# Mutating a minibinder against a RelE/ParE family toxin

The target was a type II toxin-antitoxin system RelE/ParE family toxin.

Target sequence: MFHLLIEQEQVDKINSFDEKSRRITKEKLLSLRENPYPGKRGDKEKLCLKDGYVLYRLHIGRTWTAFYRIYDEDKAVKILDVMPIEQAHKKYGHFRSFSE

Starting binder: NPFGYPDGQDPDQERKEARASVRAVEKAMEKSPEISRLMEEIEEKFAVFWVKSKGKVILQLINKKTDKLYKIPLSVIESNSEKVIELLKKALQ

Modelled complex:
Amino acid sequence: MFHLLIEQEQVDKINSFDEKSRRITKEKLLSLRENPYPGKRGDKEKLCLKDGYVLYRLHIGRTWTAFYRIYDEDKAVKILDVMPIEQAHKKYGHFRSFSE
Amino acid sequence: NPFGYPDGQDPDQERKEARASVRAVEKAMEKSPEISRLMEEIEEKFAVFWVKSKGKVILQLINKKTDKLYKIPLSVIESNSEKVIELLKKALQ
């Protein structure tokens, strides 16, 4: 299993969600511990940035998106940012077009 | 720092910090078969997160059914196995 790493700021953000969103977000993030790589479900996506950096995106229901990195040698996944889909487009929109 | 391209942190530093956190956890598990056994029960019943706050790493355990939150600082995990055992048992009750 992978260890989940997250900054307190993102924990506080998730805790501010309504109860259903909070529960669904925790469940989806926990699923990354078993398999953080994109696969058959289509809810995970590898995003290749211009500088050779790799970022992953996880769809959480219809409302939320989580961005994360995988440290495979260390068996760790770091949750970088959790936000509404609309906000994700504004902040990361240019590499969305590369990966979709 | 909100992370990500192009405003992300230095990836090498983030990898180094992630590795350090994982090594500390694994070392604590190796010290104590009782902690390792208790963590198997914890993994079944709790959402398990390693939370970084103000440069410190904290194990956060969230009961999947009740949402009750328990926090164990990594520094305690590294230095006081008896306290960790006590805290894990309390969380499982």

All structures and effects described here were computed, not measured in experiments.

## F3Y, Q60I and K64Y

The binder's F3 hydrogen-bonded to the backbone of target Y92, Q60 hydrogen-bonded to target Q8, and K64 grazed target L30. Together, F3Y, Q60I and K64Y greatly weakened predicted binding relative to the starting design, the first baseline. No reliable binding arrangement emerged, and no single mutation could be blamed.

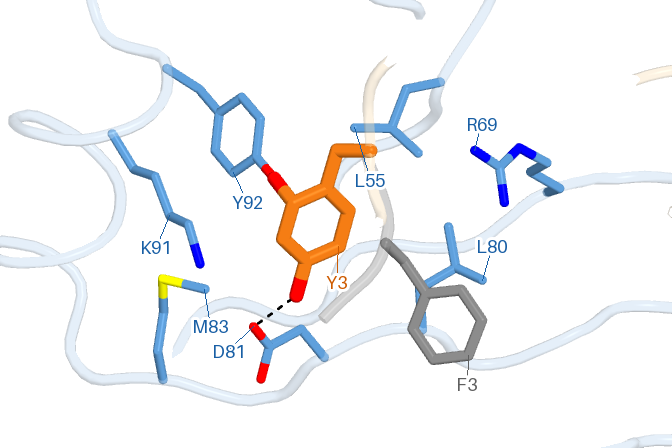
F3Y near target K91 and Y92, with the old side chain gray, the new one orange and target residues blue. Dashes in these pictures mark polar contacts in a single prediction; the discussion ignores those that don't recur across predictions.

## E14I and R15Q

In the binder's first helix, E14 brushed target Y71, K78 and L80, while R15 lay against Y71 and formed a salt bridge with E73. With E14I and R15Q, predicted affinity stayed put, as did the baseline. I14 grazed K78, and Q15 kept the Y71 contact without the salt bridge, suggesting that this charge pair was dispensable.

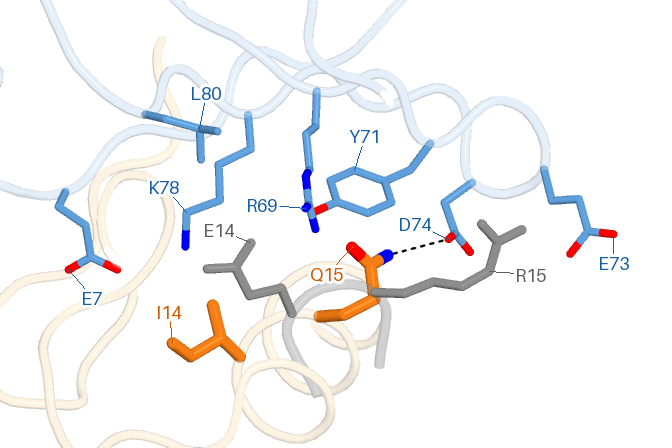
E14I and R15Q near target Y71, E73 and K78.

## Y5F and V51L

The binder's loop residue Y5 had no lasting target contact, whereas V51, in its first strand, nestled against target I6, Q8 and V11. Swapped into the baseline, Y5F and V51L severely impaired predicted binding, leaving no dependable pose. Leucine may have been too large for valine's place, though it was not tested alone.

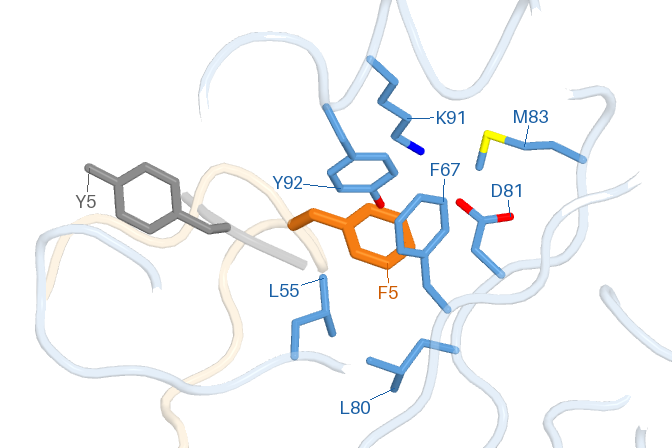
Y5F, overlaid on the baseline pose, near target L55, F67 and Y92.

## P2S, Y5W and V51L

Here V51L was paired with Y5W and with P2S, which replaced a binder proline resting on target K91. Against the baseline, this mutant lost heavily on predicted affinity. Again the complex could not be modelled reliably, casting suspicion on the shared V51L without clearing the loop mutations.

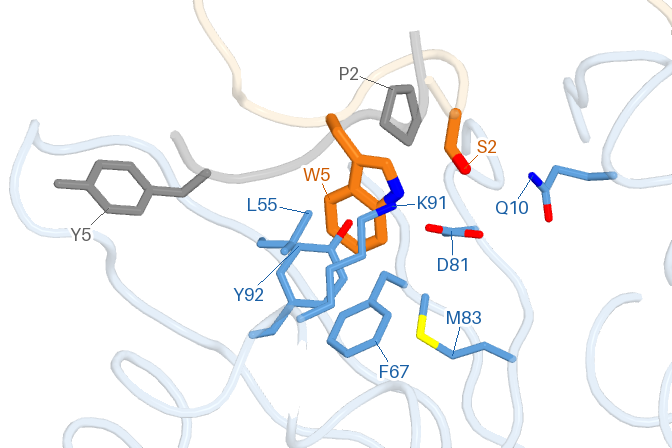
Y5W and P2S, overlaid on the baseline pose, near target K91 and Y92.

## F49E

F49, in the binder's first strand, sat against target L4, I6 and L30. The aromatic-to-acidic mutation F49E sharply weakened predicted binding, and no credible pose remained. Burying a charge among hydrocarbon side chains is costly, so this patch probably needed a nonpolar partner.

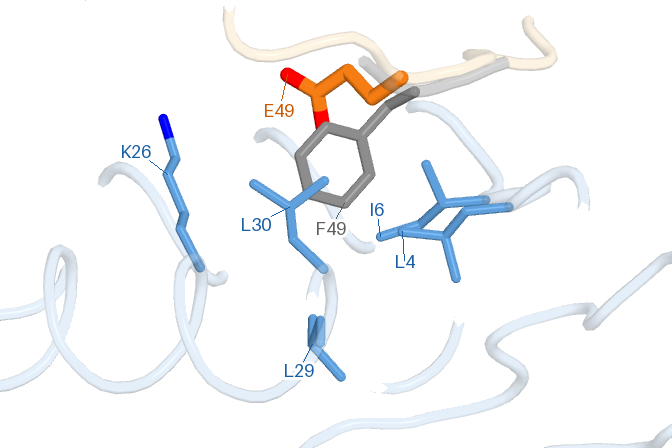
F49E beside target L4, I6 and L30.

## E43V, W50Q and S53P

The binder's E43 formed a salt bridge with target R33, and S53 touched target Q8. Binder W50 lay on target L5 and made backbone hydrogen bonds with L4 and I6, pairing the proteins' strands. With E43V, W50Q and S53P, predicted affinity fell steeply and the pose became uncertain. Glutamine offers less nonpolar surface than tryptophan, and proline lacks a backbone hydrogen-bond donor, so either might have undermined the pairing.

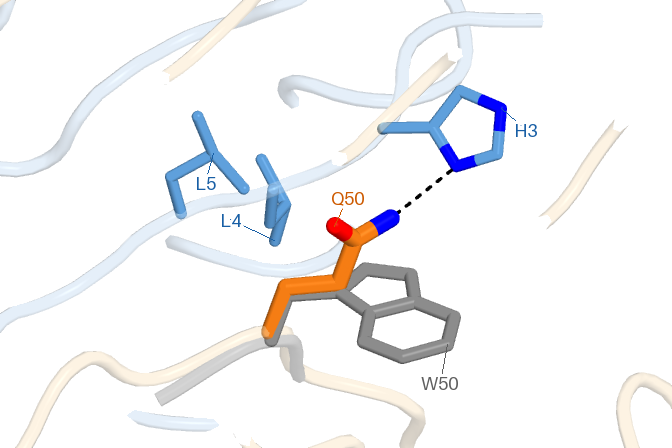
W50Q beside target H3, L4 and L5.

## V51Y and K52H

Next to V51, the binder's K52 lay against target E7 and continued the backbone pairing with I6 and Q8. Introduced into the baseline, V51Y and K52H badly impaired predicted binding. No trustworthy pose was found. Tyrosine could have crowded the site, while histidine would lose most of the positive charge beside E7.

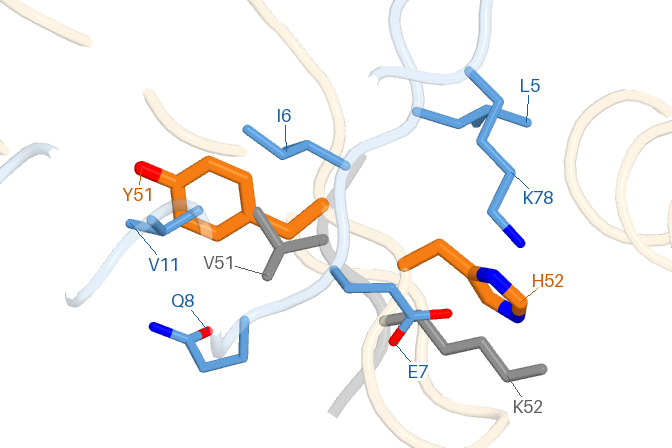
V51Y and K52H near target I6, E7, Q8 and V11.

## S53D and Q60H

The binder's S53 and Q60 both met target Q8, the latter through a hydrogen bond. Against the baseline, the S53D and Q60H mutant won on predicted affinity and became the new baseline. D53 stayed against Q8, while H60 only skimmed it. Elsewhere, binder W50 gained a hydrogen bond to target H3, while binder P11 left target Y53 and binder R19 lost its salt bridge with target E73. The Q60 hydrogen bond thus seemed expendable, but neither mutation could be credited alone.

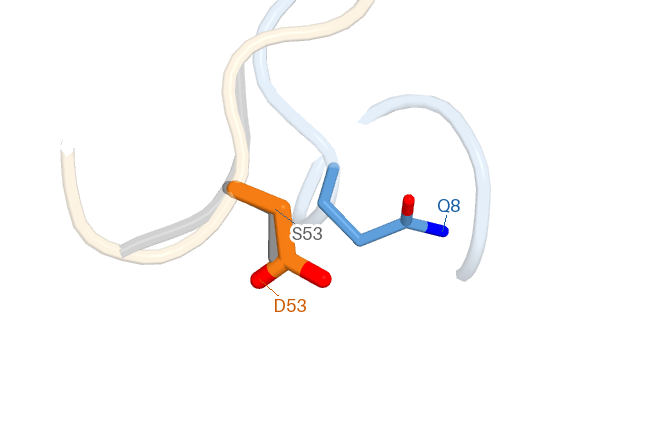
S53D beside target Q8.

## Y5M, E14R and R19I

In this baseline, binder E14 formed salt bridges with target R69 and K78 and hydrogen-bonded to Y71. Binder R19 paired with target D74, and Y5 had no stable partner. Y5M, E14R and R19I in the binder weakened predicted binding. Neither M5 nor R14 held a contact, I19 touched D74 without a salt bridge, and W50's bond to target H3 disappeared. Repulsion between R14 and the target's basic residues, or the lost D74 pairing, could have been responsible.

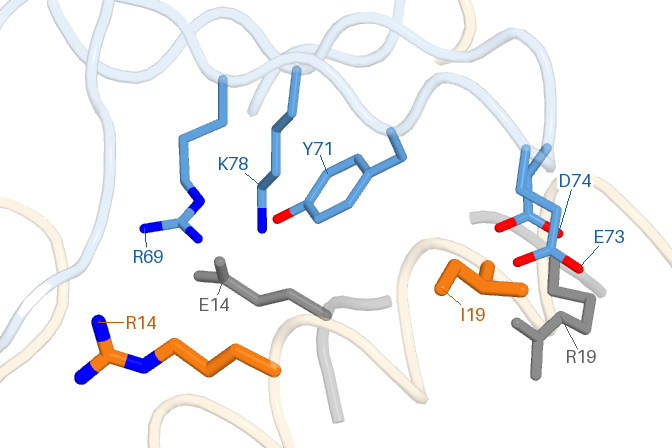
E14R and R19I near target R69, Y71, D74 and K78.

## D53E

The binder's D53 rested on target Q8. With D53E, which lengthened the side chain but kept its charge, predicted affinity decreased. E53 still touched Q8, and binder R15 gained a salt bridge with target E73, but W50 lost its bond to target H3. The local contacts offered no clear explanation.

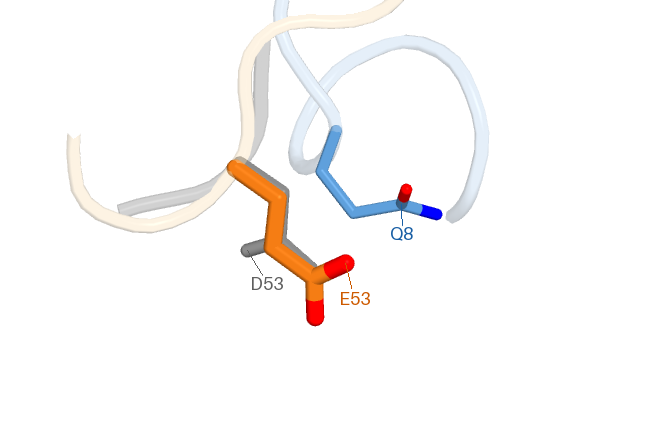
D53E beside target Q8.

## K52F

The binder's K52 had its side chain against target E7. Swapped into the baseline, K52F strongly impaired predicted binding. F52 kept the backbone bonds to target I6 and Q8 but leaned on L5 instead of E7, and the binder shifted. Its early loop gained contacts, while W50 lost target H3 and E14 lost its bond to target Y71. A flexible, positive side chain probably suited the acidic E7 better than a rigid ring did.

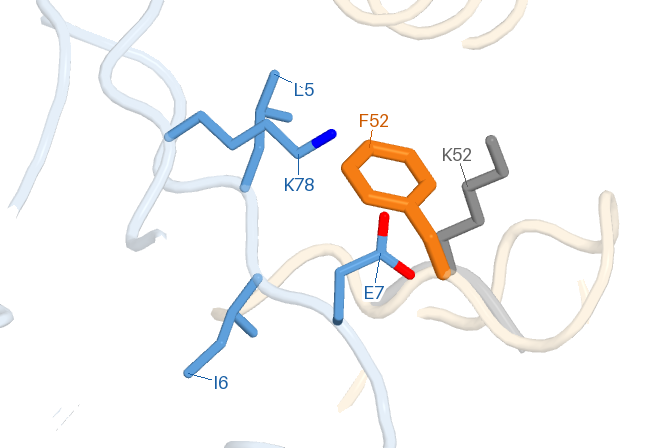
K52F near target L5, I6 and E7.

## V51R

The binder's V51, against target I6, Q8 and V11, was now changed alone, to arginine. The V51R mutant lost to the baseline by a wide margin in predicted affinity and had no convincing pose. Together with the leucine and tyrosine mutants, this suggested a tight site suited to a small, strand-favoring residue.

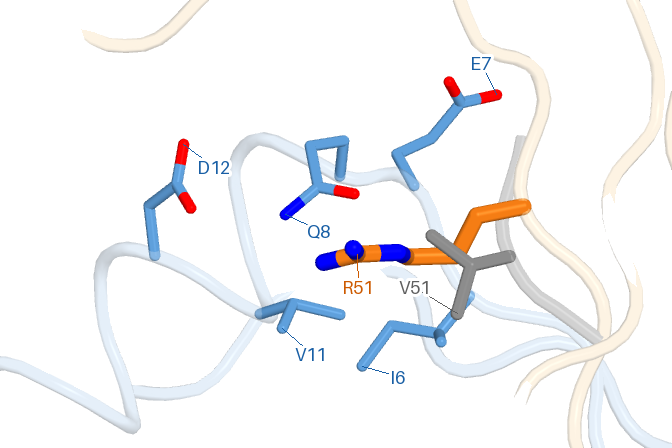
V51R, overlaid on the baseline pose, near target I6, Q8 and V11.

## Y5E

The binder's Y5 still had no consistent target partner. The aromatic-to-acidic mutation Y5E left predicted binding essentially as it was, and was not kept. E5 found no partner either. Binder F3, P11 and A18 gained contacts while W50 lost target H3, changes that may have offset each other.

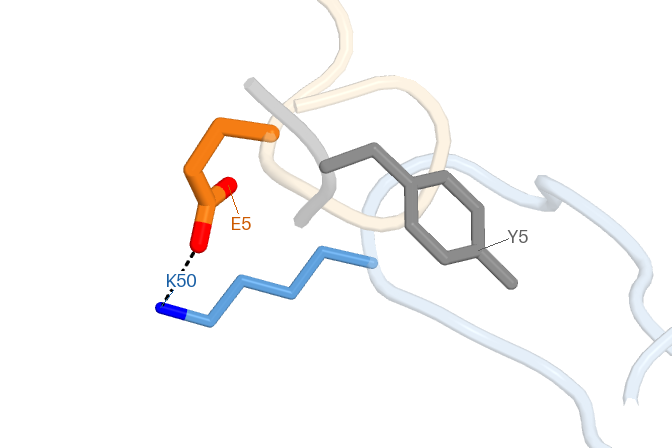
Y5E near target K50, with the baseline binder overlaid on the mutant's pose.

## E43R and V48I

The binder's E43 paired with target R33, and V48 lightly touched target L4, L30 and R33. With E43R and V48I, predicted affinity dropped sharply. The binder adopted a different pose in which neither new residue held a target contact. Placing arginine opposite R33 plausibly caused repulsion, although V48I may have contributed.

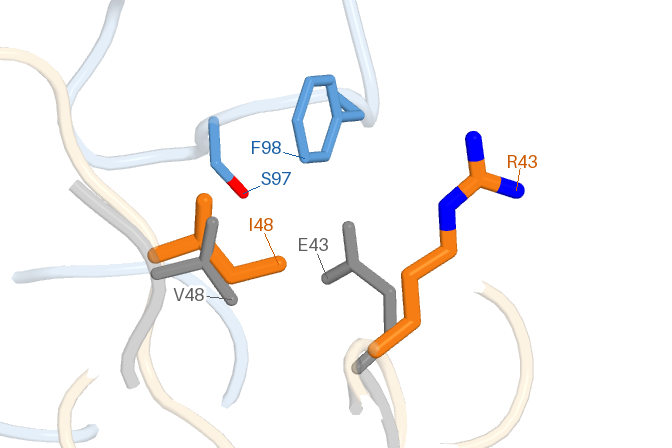
V48I and E43R near target S97 and F98, with the baseline binder overlaid on the mutant's pose.

## E14M

The binder's E14 made polar contacts with target R69, Y71 and K78. Introduced into the baseline, E14M boosted predicted binding and was carried forward. M14 lay against R69 and the pose shifted: binder P11 and A18 met target Y53 and Y71, binder R19 regained its salt bridge with target E73, and W50 lost target H3. Salt bridges carry a cost in displaced water, and flexible methionine may have fitted more cheaply. The earlier tie with I14 and Q15 hinted that greasiness alone was not enough.

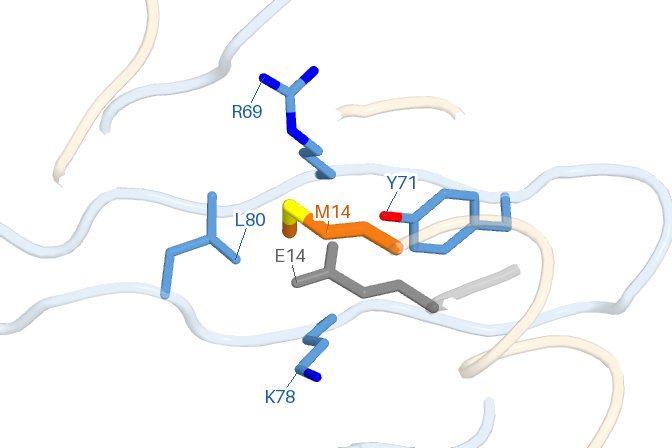
E14M among target R69, Y71, K78 and L80.

## M14L, E43V and D53H

The binder's M14 touched target R69, E43 paired with target R33, and D53 touched target Q8. Against the baseline, the M14L, E43V and D53H mutant lost badly on predicted affinity. Without a reliable pose the cause remained unclear, although E43V had also featured in an earlier large loss.

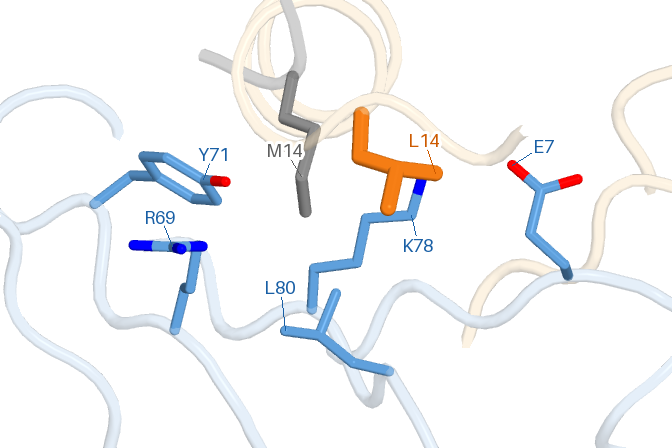
M14L, overlaid on the baseline pose, near target R69, Y71 and K78.

## S21I, V22T and E43Y

In the binder's first helix, S21 had no regular target contact and V22 touched target H3. In its second, E43 still paired with target R33. Together, S21I, V22T and E43Y strengthened predicted binding, giving a new baseline.

I21 settled against target H3 and L5, T22 hydrogen-bonded to the backbone of target D74, and Y43 lay against R33. As the pose shifted, binder M14, V25 and F49 gained contacts with target Y71, H3 and L30, respectively, while R19 lost its salt bridge with target E73 and V51 left target I6. Added nonpolar surface, a new hydroxyl and a ring beside arginine could each have helped, but none was tested separately.

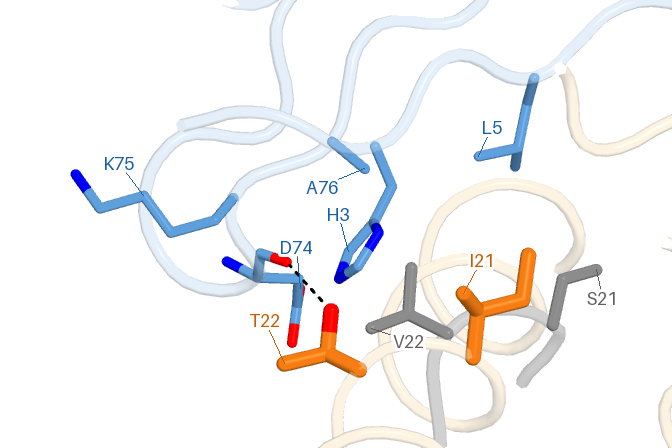
V22T and S21I near target H3, L5 and D74.

## R15K

The binder's R15 lay against target Y71. With R15K, predicted affinity held steady, and the baseline was retained. K15 made the same contact, probably because either long side chain could rest on the ring.

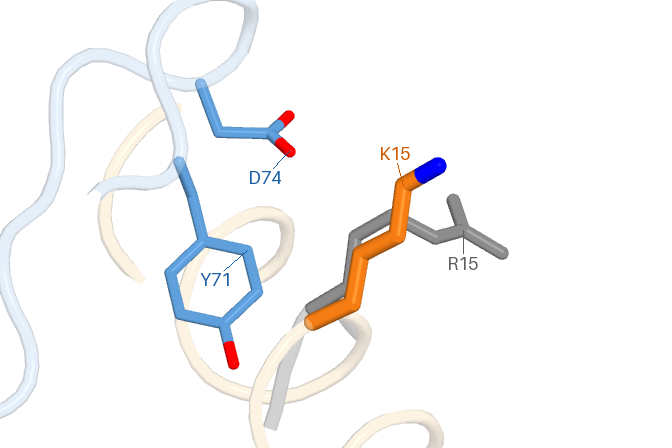
R15K near target Y71 and D74.

## K52E, D53N and H60G

The binder's K52 lay beside target E7, while D53 touched target Q8 and H60 grazed it. Swapped into the baseline, K52E, D53N and H60G severely impaired predicted binding, leaving no dependable pose. E52 may have repelled E7, and glycine may have loosened the binder's second strand.

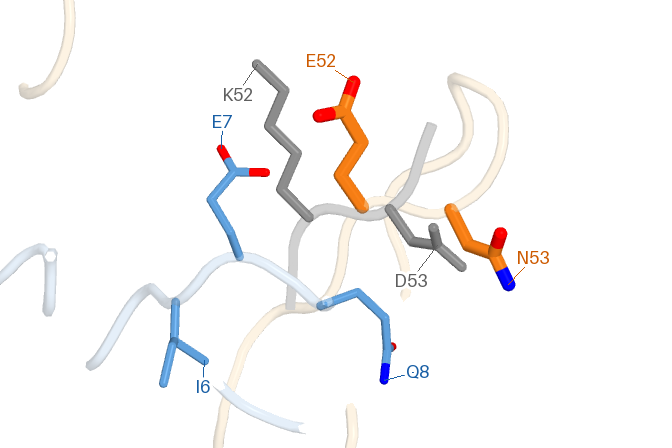
K52E and D53N, overlaid on the baseline pose, near target I6, E7 and Q8.

## The final design

The best design carried E14M, S21I, V22T, E43Y, S53D and Q60H. Its predicted binding was far stronger than the starting design's, and its interface was modelled with confidence.

Final binder: NPFGYPDGQDPDQMRKEARAITRAVEKAMEKSPEISRLMEEIYEKFAVFWVKDKGKVILHLINKKTDKLYKIPLSVIESNSEKVIELLKKALQ

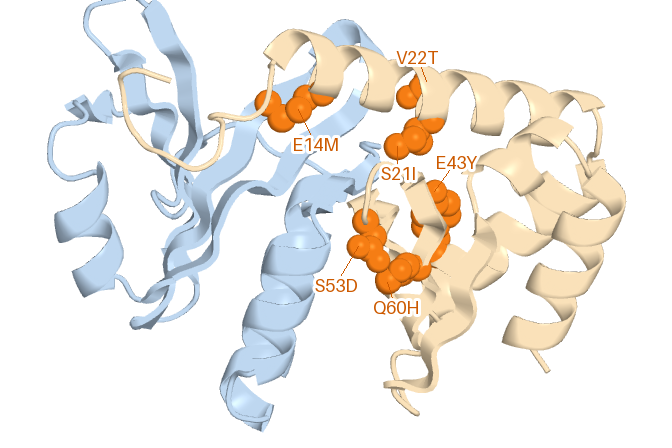
The final complex, with the target pale blue, the binder pale orange and the mutated side chains shown as orange spheres.

## What the target wanted from a binder

The predictions favored a binder strand paired with target L4, I6 and Q8 through the backbones of W50 and K52. Along it, they favored nonpolar F49 against target L4, I6, L29 and L30, broad W50 over H3 and L5, small V51 near Q8 and V11, and lysine at 52 beside E7. At binder position 53, aspartate did better than glutamate.

In the binder's first helix, the predictions favored methionine at 14 and accepted arginine or lysine at 15, both against target Y71, while R19 retained a salt bridge with target D74. Nonpolar I21 against target H3 and L5, hydrogen-bonding T22 at D74 and aromatic Y43 against R33 were supported only as a group.

The clearest things to avoid in the binder were an acid at 49, arginine at 51 and phenylalanine at 52. Evidence from combined mutations also argued against other large residues at 51, proline at 53, and like charges facing target E7, R33, R69 or K78.